Fitting an antibody to a CBS domain protein

A lone cysteine, flanked by proline and isoleucine, sits in a loop beside a helix on our target, a CBS domain-containing protein from the Terrabacteria group. The binder is an antibody Fv facing that loop and helix. Every structure and outcome here is computed, with each change judged from a predicted interface rather than measured.

Target: MLTVADIMTPNVTTIASGATVAEAIDLMQQRQIRALLVEHRSQDMPFGMVTERDIVYTVVARGHNPEKVLVQDIMRQPCISLAPHLTIQEASQVLSDTSMQRAPVVQDGRLLGVISVTDIFMRGISEPALSH

Starting binder: VH: EVQLQQSGPDLVKPGASVKISCKTSGYNSNVYFMHWVKQSHGKSLEWIGGIFVIDDSASYNQKFKDKATMTVDKSSSTGYMELRSLTSEDSAVYYCTRTFIKGGYIFAMAYWGQGTLVTVSS VL: DIQMTQTTSSLSASLGDRVTITCSASQGINKYLNWYQQKPDGTVKLLIYYASNLQSGVPSRFSGSGSGTDYSLTISNLEPEDIATYYCQQYDYSPFTFGGGTKLEIK

Modelled complex:
């Protein structure tokens, strides 16, 4: 049975919570990605997340200057994380019940990757994609 | 509509262990956190820890990591907390709680059990 | 650990009054704050989450406000069933911590 670990995106791009939204935009555009995980403010904090949608809705739509807005001001936190051993069905249930498009994959406090609705659609429901 | 029913009160001797149960009903999903909270007589509430039921991952307040063990039985919708090596300082009311989750955020303890009194006496 | 302080441990008020209960954090908690009501029989329920959102089924006479380190719970038009102890709780930083509580009594 496929798990989160089998289909997640393992190379995760992160950003500091004190970075500007302009820096987040540049990084997302440079890496051609739609979300960034926000680094812990300390070891005790769950990861945060900022998405292109968050930036458009909370900064651009409101006419704010991205150079003057910090990632920590708009990020989603605390972000629910998923364990790598969850089945794709269980992960899908979490994303559905929480209305999340993606979630960090964490084990023992270590960030392993990100699982998204796109990952599940593209890699988790096709018979050829289930052969791992 | 979500309800949490805890096991009844326990009178135990110092050095013993106790296991408190918490049965949840009224919602048929494993996507939630169950938390445990301690209230000593005349004192405030203390968070012991929480467990994400769907994946069994637990997080403990460091103060309680050597005292408490949280588990869940998903098939019976019942969570458990075992307290070990009991002393008089462990005498308290213990609550189980269940979060609701909105947008992937919020660990608000929306649903509370009735509490379980544990009395440690010689 | 983030210390949550409710400086007023006991408060008396008359039916119909507007009552404000305050809570302060030892550091900014970014509105990650809940309010709970504990009745004399021990029953606990959530009133307010994320500083100002009213939980489903809670009367609209309850409201929450605040930011940074300073938060408050307001009860407009106090009713007899509001006799309880009120706790704030932060969830910005583990371990999650509660205030000492404010016991509300009716004169």
């Amino acid at each position: 049975m496929l798990t989160v670990a089998d289909i997640m995106t393992p190379n995760v791009t992160t950003i500091a919570s004190g970075a500007t939204v302009a820096e987040a935009i540049d990084l997302m555009q440079q890496r051609q990605i739609r979300a960034l995980l926000v680094e812990h403010r300390s070891q005790d904090m769950p990861f945060g997340m900022v998405t292109e949608r968050d930036i458009v809705y909370t900064v651009v739509a409101r006419g704010h200057n991205p150079e003057k807005v910090l990632v920590q001001d708009i990020m989603r936190q605390p972000c629910i994380s998923l364990a790598p051993h969850l089945t794709i069905q269980e992960a899908s249930q979490v994303l559905s019940d929480t209305s999340m498009q993606r979630a960090p994959v964490v084990q023992d406090g270590r960030l392993l990757g990100v699982i998204s609705v796109t990952d599940i659609f593209m890699r988790g429901i096709s018979e050829p994609a289930l052969s791992h | 509509e979500v309800q949490l029913q805890q096991s009844g009160p326990d009178l135990v001797k110092p050095g013993a262990s106790v296991k408190i149960s918490c049965k949840t009903s009224g919602y048929n999903s494993n996507v939630y956190f169950m938390h445990w909270v301690k209230q000593s007589h005349g004192k405030s509430l203390e968070w012991i820890g929480g467990i994400f039921v769907i994946d069994d991952s637990a997080s403990y307040n460091q103060k309680f990591k050597d005292k408490a063990t949280m588990t869940v039985d998903k098939s019976s919708s019942t969570g458990y907390m075992e307290l070990r090596s009991l002393t008089s300082e462990d005498s308290a009311v213990y609550y189980c709680t269940r979060t609701f989750i909105k947008g992937g955020y919020i660990f608000a303890m929306a649903y509370w059990g009735q509490g379980t009194l544990v009395t440690v006496s010689s | 650990d983030i210390q949550m302080t409710q400086t007023t441990s006991s408060l008396s008020a008359s039916l119909g009054d507007r009552v404000t209960i305050t809570c302060s954090a030892s550091q900014g908690i970014n509105k990650y704050l809940n309010w709970y009501q504990q009745k004399p029989d021990g029953t606990v329920k959530l009133l307010i989450y994320y500083a100002s959102n009213l939980q489903s089924g809670v009367p609209s006479r309850f409201s929450g406000s605040g930011s940074g380190t300073d938060y408050s719970l307001t009860i407009s038009n106090l009713e007899p069933e509001d006799i309880a102890t009120y706790y704030c709780q932060q969830y910005d930083y583990s371990p999650f911590t509660f205030g000492g509580g404010t016991k509300l009594e009716i004169k």

Heavy and light chain residues carry the prefixes H: and L:, target residues carry none, and numbering runs sequentially along each chain. Each mutant is made from the parent, the best design so far, and compared with it.

Is the H:D55Y, L:Y91D mutant predicted to be a stronger binder than the parent? Result: no, far weaker. In the parent, H:D55 of CDR-H2 rests against A83 and L86, and L:Y91 of CDR-L3 against P78. The mutant has no reliable placement. Added bulk at the first site or a charge beside proline could be responsible.

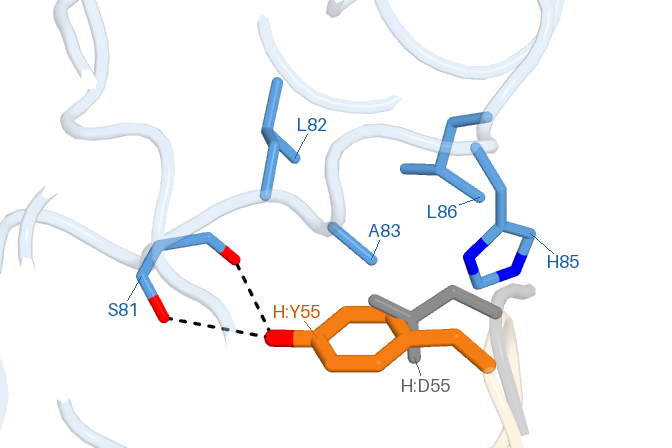
H:D55Y near A83 and L86, with the old side chain gray, the new one orange and target residues blue. In every panel, a dashed line is a polar contact in that particular model; a bond that most other predictions lack is treated as absent in the text.

Suppose H:I54F, H:Y105F and H:I106L were present. Would we expect a poorer binder? Result: yes, a poorer one. The parent's H:I54 meets helix residues E90 and V94, while in CDR-H3, H:Y105 lies along R76, Q77 and C79, and H:I106 grazes P78. The swaps look conservative, yet the mutant's position is uncertain and we cannot single out a cause.

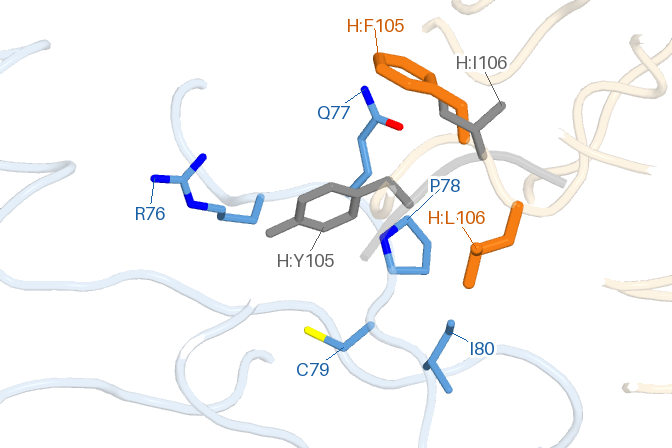
H:Y105F and H:I106L beside the target stretch from R76 to I80.

With H:F52D and H:Y105F, which way does predicted binding move? Result: steeply downward. H:F52 normally covers I80 and V94, a hydrophobic patch joining loop and helix. No dependable pose emerges. Burying a carboxylate there would probably be costly, although H:Y105 loses its hydroxyl at the same time.

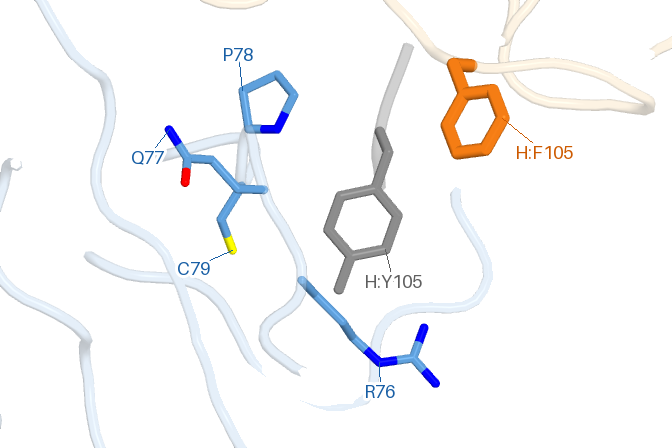
H:Y105F near R76 to C79, with the mutant laid onto the parent's pose.

Is modelled binding enhanced by H:G103D, L:D92Y and L:Y93S? Result: yes, enhanced. Position L:92 gives up a salt bridge to R41, settles against M75 and Q77, and makes a backbone hydrogen bond to Q77. L:S93 sits against M45, which the tyrosine only brushed, and H:D103 keeps glycine's main-chain bond to T98. Elsewhere, L:N30 bonds to the Q72 backbone and H:Y105 leaves C79. The new aromatic contact may outweigh the salt bridge, but the swaps share the credit. This mutant becomes the parent.

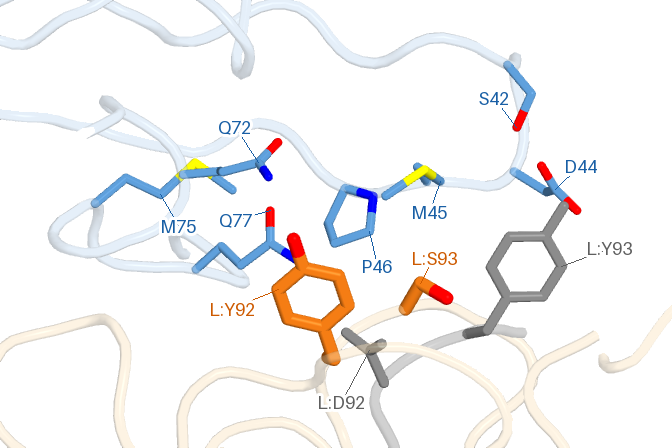
L:D92Y and L:Y93S near M45, M75 and Q77.

Is the H:F33E, H:F52Y mutant expected to bind more strongly than this parent? Result: no, far more weakly. Both phenylalanines, in CDR-H1 and CDR-H2, lean on I80, and the mutant cannot be placed with confidence. Bringing a charge and a hydroxyl to that nonpolar side chain plausibly spoils the fit.

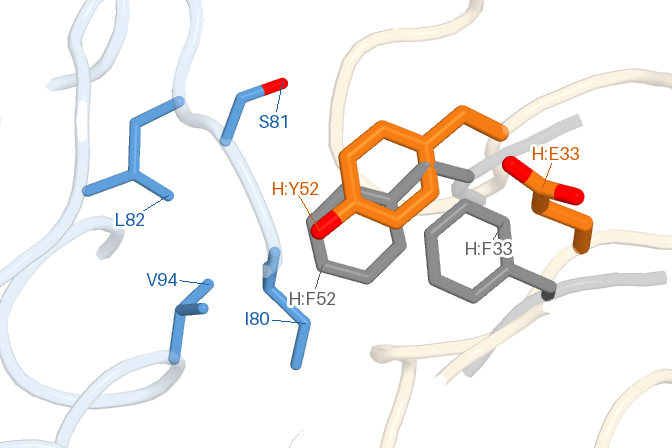
H:F33E and H:F52Y around I80 and V94.

Suppose we introduce H:F52S, H:F107I and L:Y32D. Would predicted binding be poorer? Result: yes, much poorer. Besides H:F52 over I80 and V94, the parent has H:F107 against P78 and I80, and L:Y32 of CDR-L1 hydrogen bonding to the backbone of M75 and Q77. All these rings go at once and no trustworthy pose remains, so the blame cannot be divided.

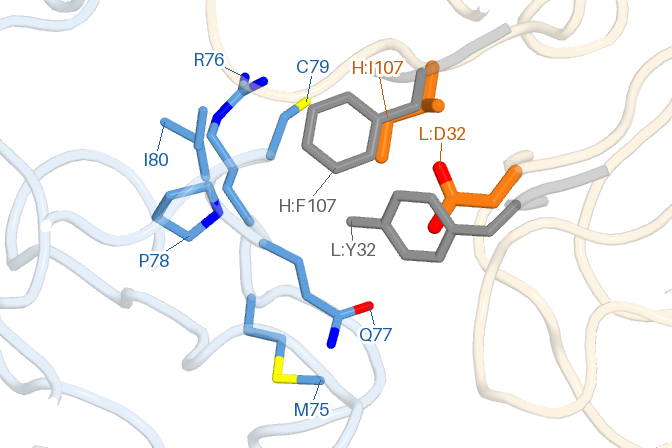
L:Y32D and H:F107I along the stretch from M75 to I80.

For H:F107Q with L:Y92W, in which direction does computed binding change? Result: upward. H:Q107 trades P78 and I80 for C79, while L:W92 keeps tyrosine's contacts with M75 and Q77. The H:G104 bond to I80, the L:Y32 bond to M75 and the L:Y91 contact with P78 all disappear. Tryptophan's broader ring may fit better, but the contacts do not explain the gain. Both swaps pass into the new parent.

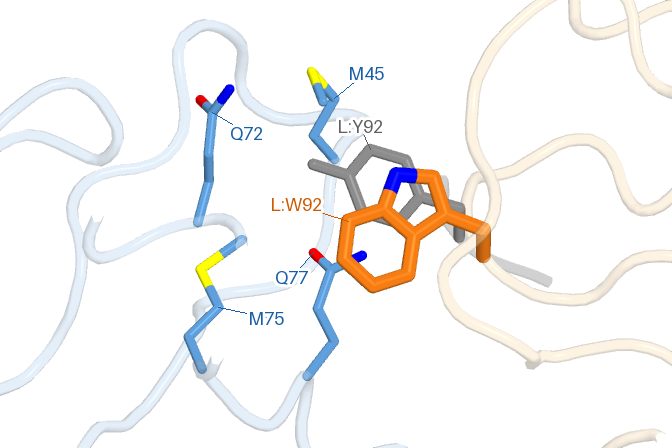
L:Y92W beside M75 and Q77.

Do H:F33L and L:S94Q enhance predicted binding? Result: no, they diminish it. H:F33 lies against C79 and I80, whereas leucine only skims I80. L:Q94 turns a glancing contact with D44 into a main-chain hydrogen bond. CDR-H3 also adjusts, with H:G104 regaining its bond to I80 and H:D103 losing its bond to T98. Thinner coverage of I80 may cost more than the new bonds repay.

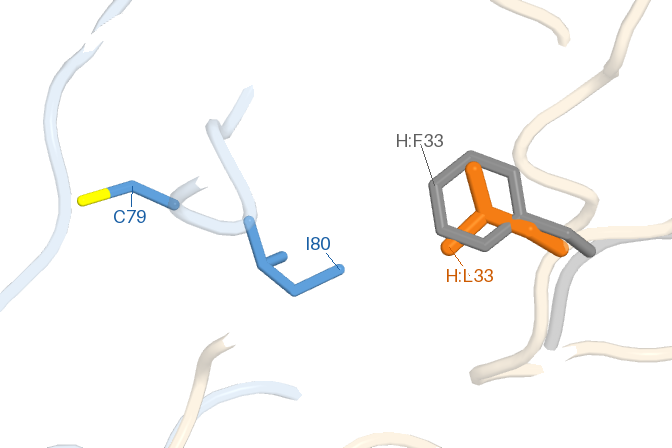
H:F33L next to C79 and I80.

Is the mutant with H:N28K, H:Y105F and L:W92Y a stronger predicted binder? Result: no, a weaker one. Position H:28 makes no lasting contact either way, and H:F105 meets R76 as tyrosine did. L:Y92 holds Q77 but lets go of M75, while L:Y91 returns to P78. This hints that the larger ring matters at L:92, without isolating it.

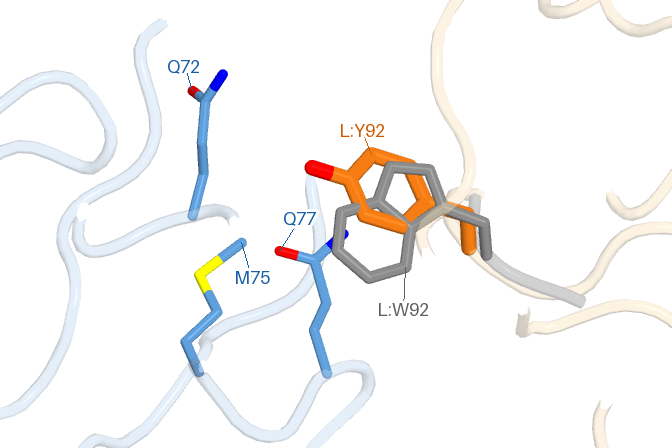
L:W92Y near Q72, M75 and Q77.

Suppose H:F33S and H:Y105F were present. Would modelled binding suffer? Result: yes, it would. H:S33 loses touch with C79 and I80. H:F105 spreads from R76 across M49 and Q77 to C79, and H:G104 and H:I106 gain main-chain bonds to I80 and P78, but the H:D103 bond to T98 breaks. As with leucine at H:33, extra contacts nearby do not seem to replace the ring.

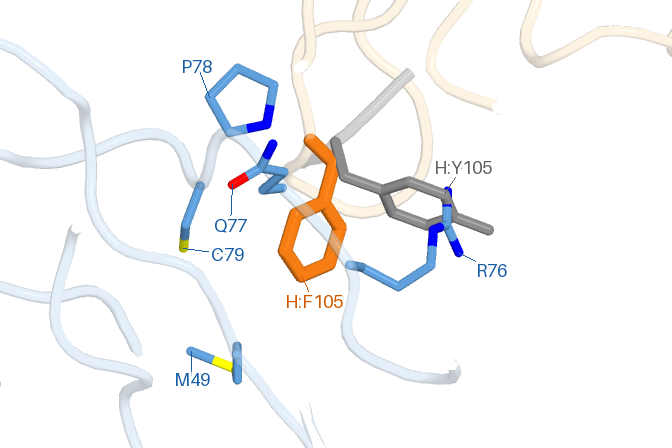
H:Y105F among M49 and R76 to C79.

For L:Y32F, which way does predicted binding go? Result: sharply downward. Phenylalanine still lies against Q77 and reaches P78, but cannot make tyrosine's hydrogen bond to the Q77 backbone. H:G104 and L:Y91 recover their contacts with I80 and P78, to no avail. Only a hydroxyl has been removed, so its bond very likely matters.

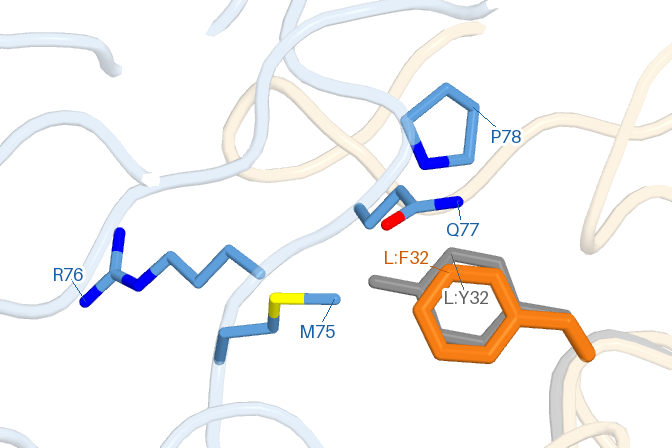
L:Y32F beside Q77 and P78.

Is binding expected to be enhanced by H:D55S, H:F100L and H:Y105F? Result: no, diminished. H:S55 stays against L86, position H:100 has no stable contact before or after, and H:F105 adds Q77 to R76. H:G104 bonds to I80, and L:Y32 and L:Y91 both reach P78. These contacts give no clear reason for the loss.

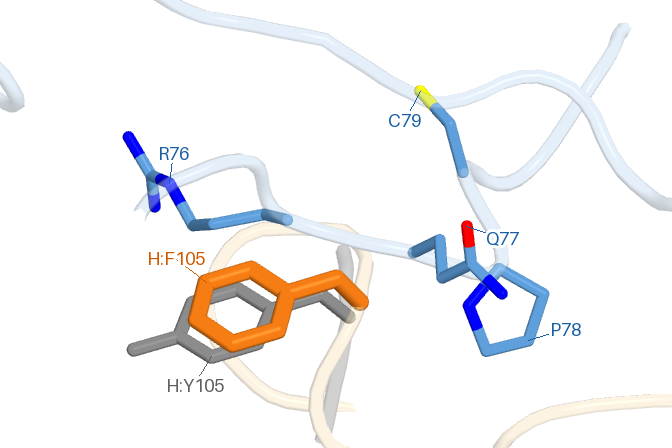
H:Y105F near R76 and Q77.

Does the H:S57T, H:Q107F, L:W92D mutant bind more strongly in the prediction? Result: no, more weakly. H:T57 newly brushes A83, and H:F107 moves from C79 back to P78 and I80. L:D92 abandons tryptophan's hold on M75 and Q77, merely grazing H40, M45 and P78. The lost ring is a likely cause, though the swap at H:107 may contribute.

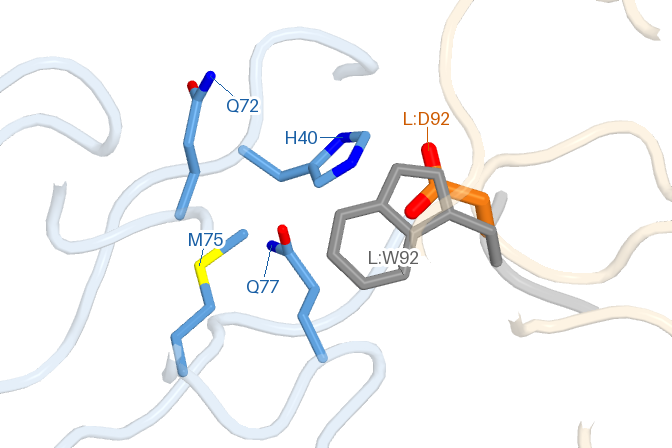
L:W92D near H40, M75 and Q77.

Suppose H:D55V were present. Would the predicted binder be poorer? Result: yes, poorer. Aspartate rests against L86, while valine meets L82 instead. Hydrophobic neighbours evidently do not guarantee that a hydrophobic swap helps. Since the tyrosine and serine mutants also lose, aspartate's particular shape and polarity may suit this spot.

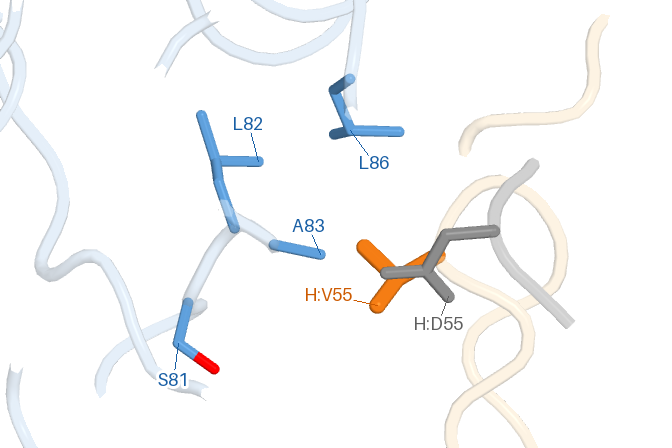
H:D55V near L82, A83 and L86.

For L:Y32R, in which direction does computed binding move? Result: upward. Arginine gives up the ring's contact with Q77 but hydrogen bonds to the backbone of both M75 and Q77. L:N30 gains a bond to the D73 backbone, and H:G104 and L:Y91 return to I80 and P78. Those returns also occur with phenylalanine, so the difference probably lies in donating hydrogen bonds to backbone carbonyls, which tyrosine and arginine can do and phenylalanine and aspartate cannot. This swap is kept.

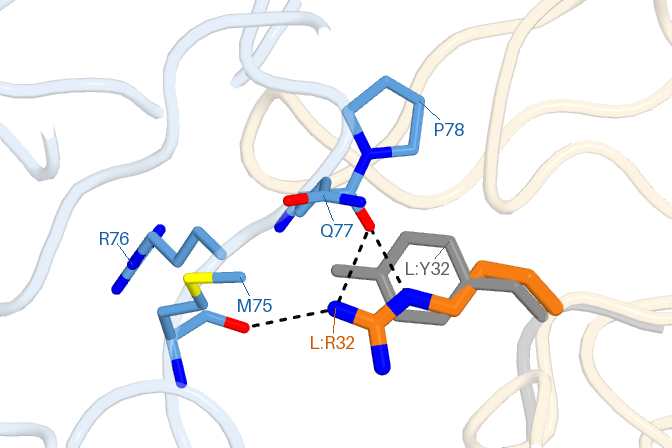
L:Y32R beside the stretch from M75 to P78.

That mutant is the best overall, carrying H:G103D, H:F107Q, L:Y32R, L:D92W and L:Y93S. It has a confidently modelled interface and is predicted to bind far better than the starting antibody.

Final binder: VH: EVQLQQSGPDLVKPGASVKISCKTSGYNSNVYFMHWVKQSHGKSLEWIGGIFVIDDSASYNQKFKDKATMTVDKSSSTGYMELRSLTSEDSAVYYCTRTFIKDGYIQAMAYWGQGTLVTVSS VL: DIQMTQTTSSLSASLGDRVTITCSASQGINKRLNWYQQKPDGTVKLLIYYASNLQSGVPSRFSGSGSGTDYSLTISNLEPEDIATYYCQQYWSSPFTFGGGTKLEIK

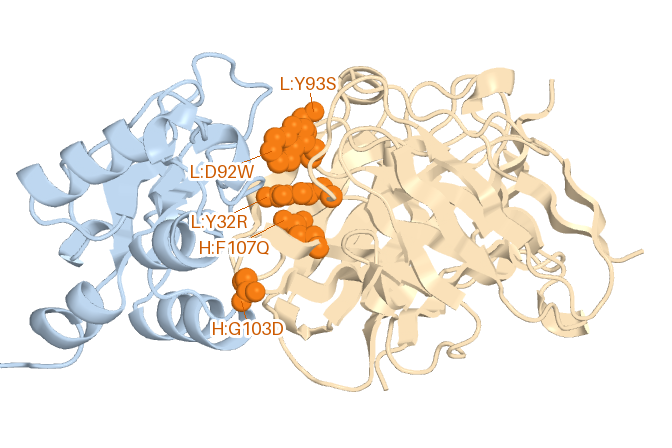
The final complex, with the target pale blue, the binder pale orange and side chains that differ from the start as orange spheres.

What does this target want? Along M75 to Q77, the predictions favor a hydrogen bond donor at L:32, with arginine the best tried, and a large aromatic at L:92, where the best design has tryptophan. Over I80 and V94, they favor keeping phenylalanine at H:33 and H:52, supported by H:V31, H:I54 and H:I101. They favor aspartate at H:55, which in the final model bonds to the A83 backbone. That model also has main-chain bonds from H:D103 and H:G104 to T98, and from H:G104 to I80.

The clearest swaps to avoid, each tested alone, are phenylalanine at L:32 and valine at H:55. Smaller or more polar residues at H:33 and H:52, and phenylalanine at H:105, also consistently fare badly, though always alongside other swaps. Throughout, the predictions favor suitable chemistry at these positions over simply adding contacts.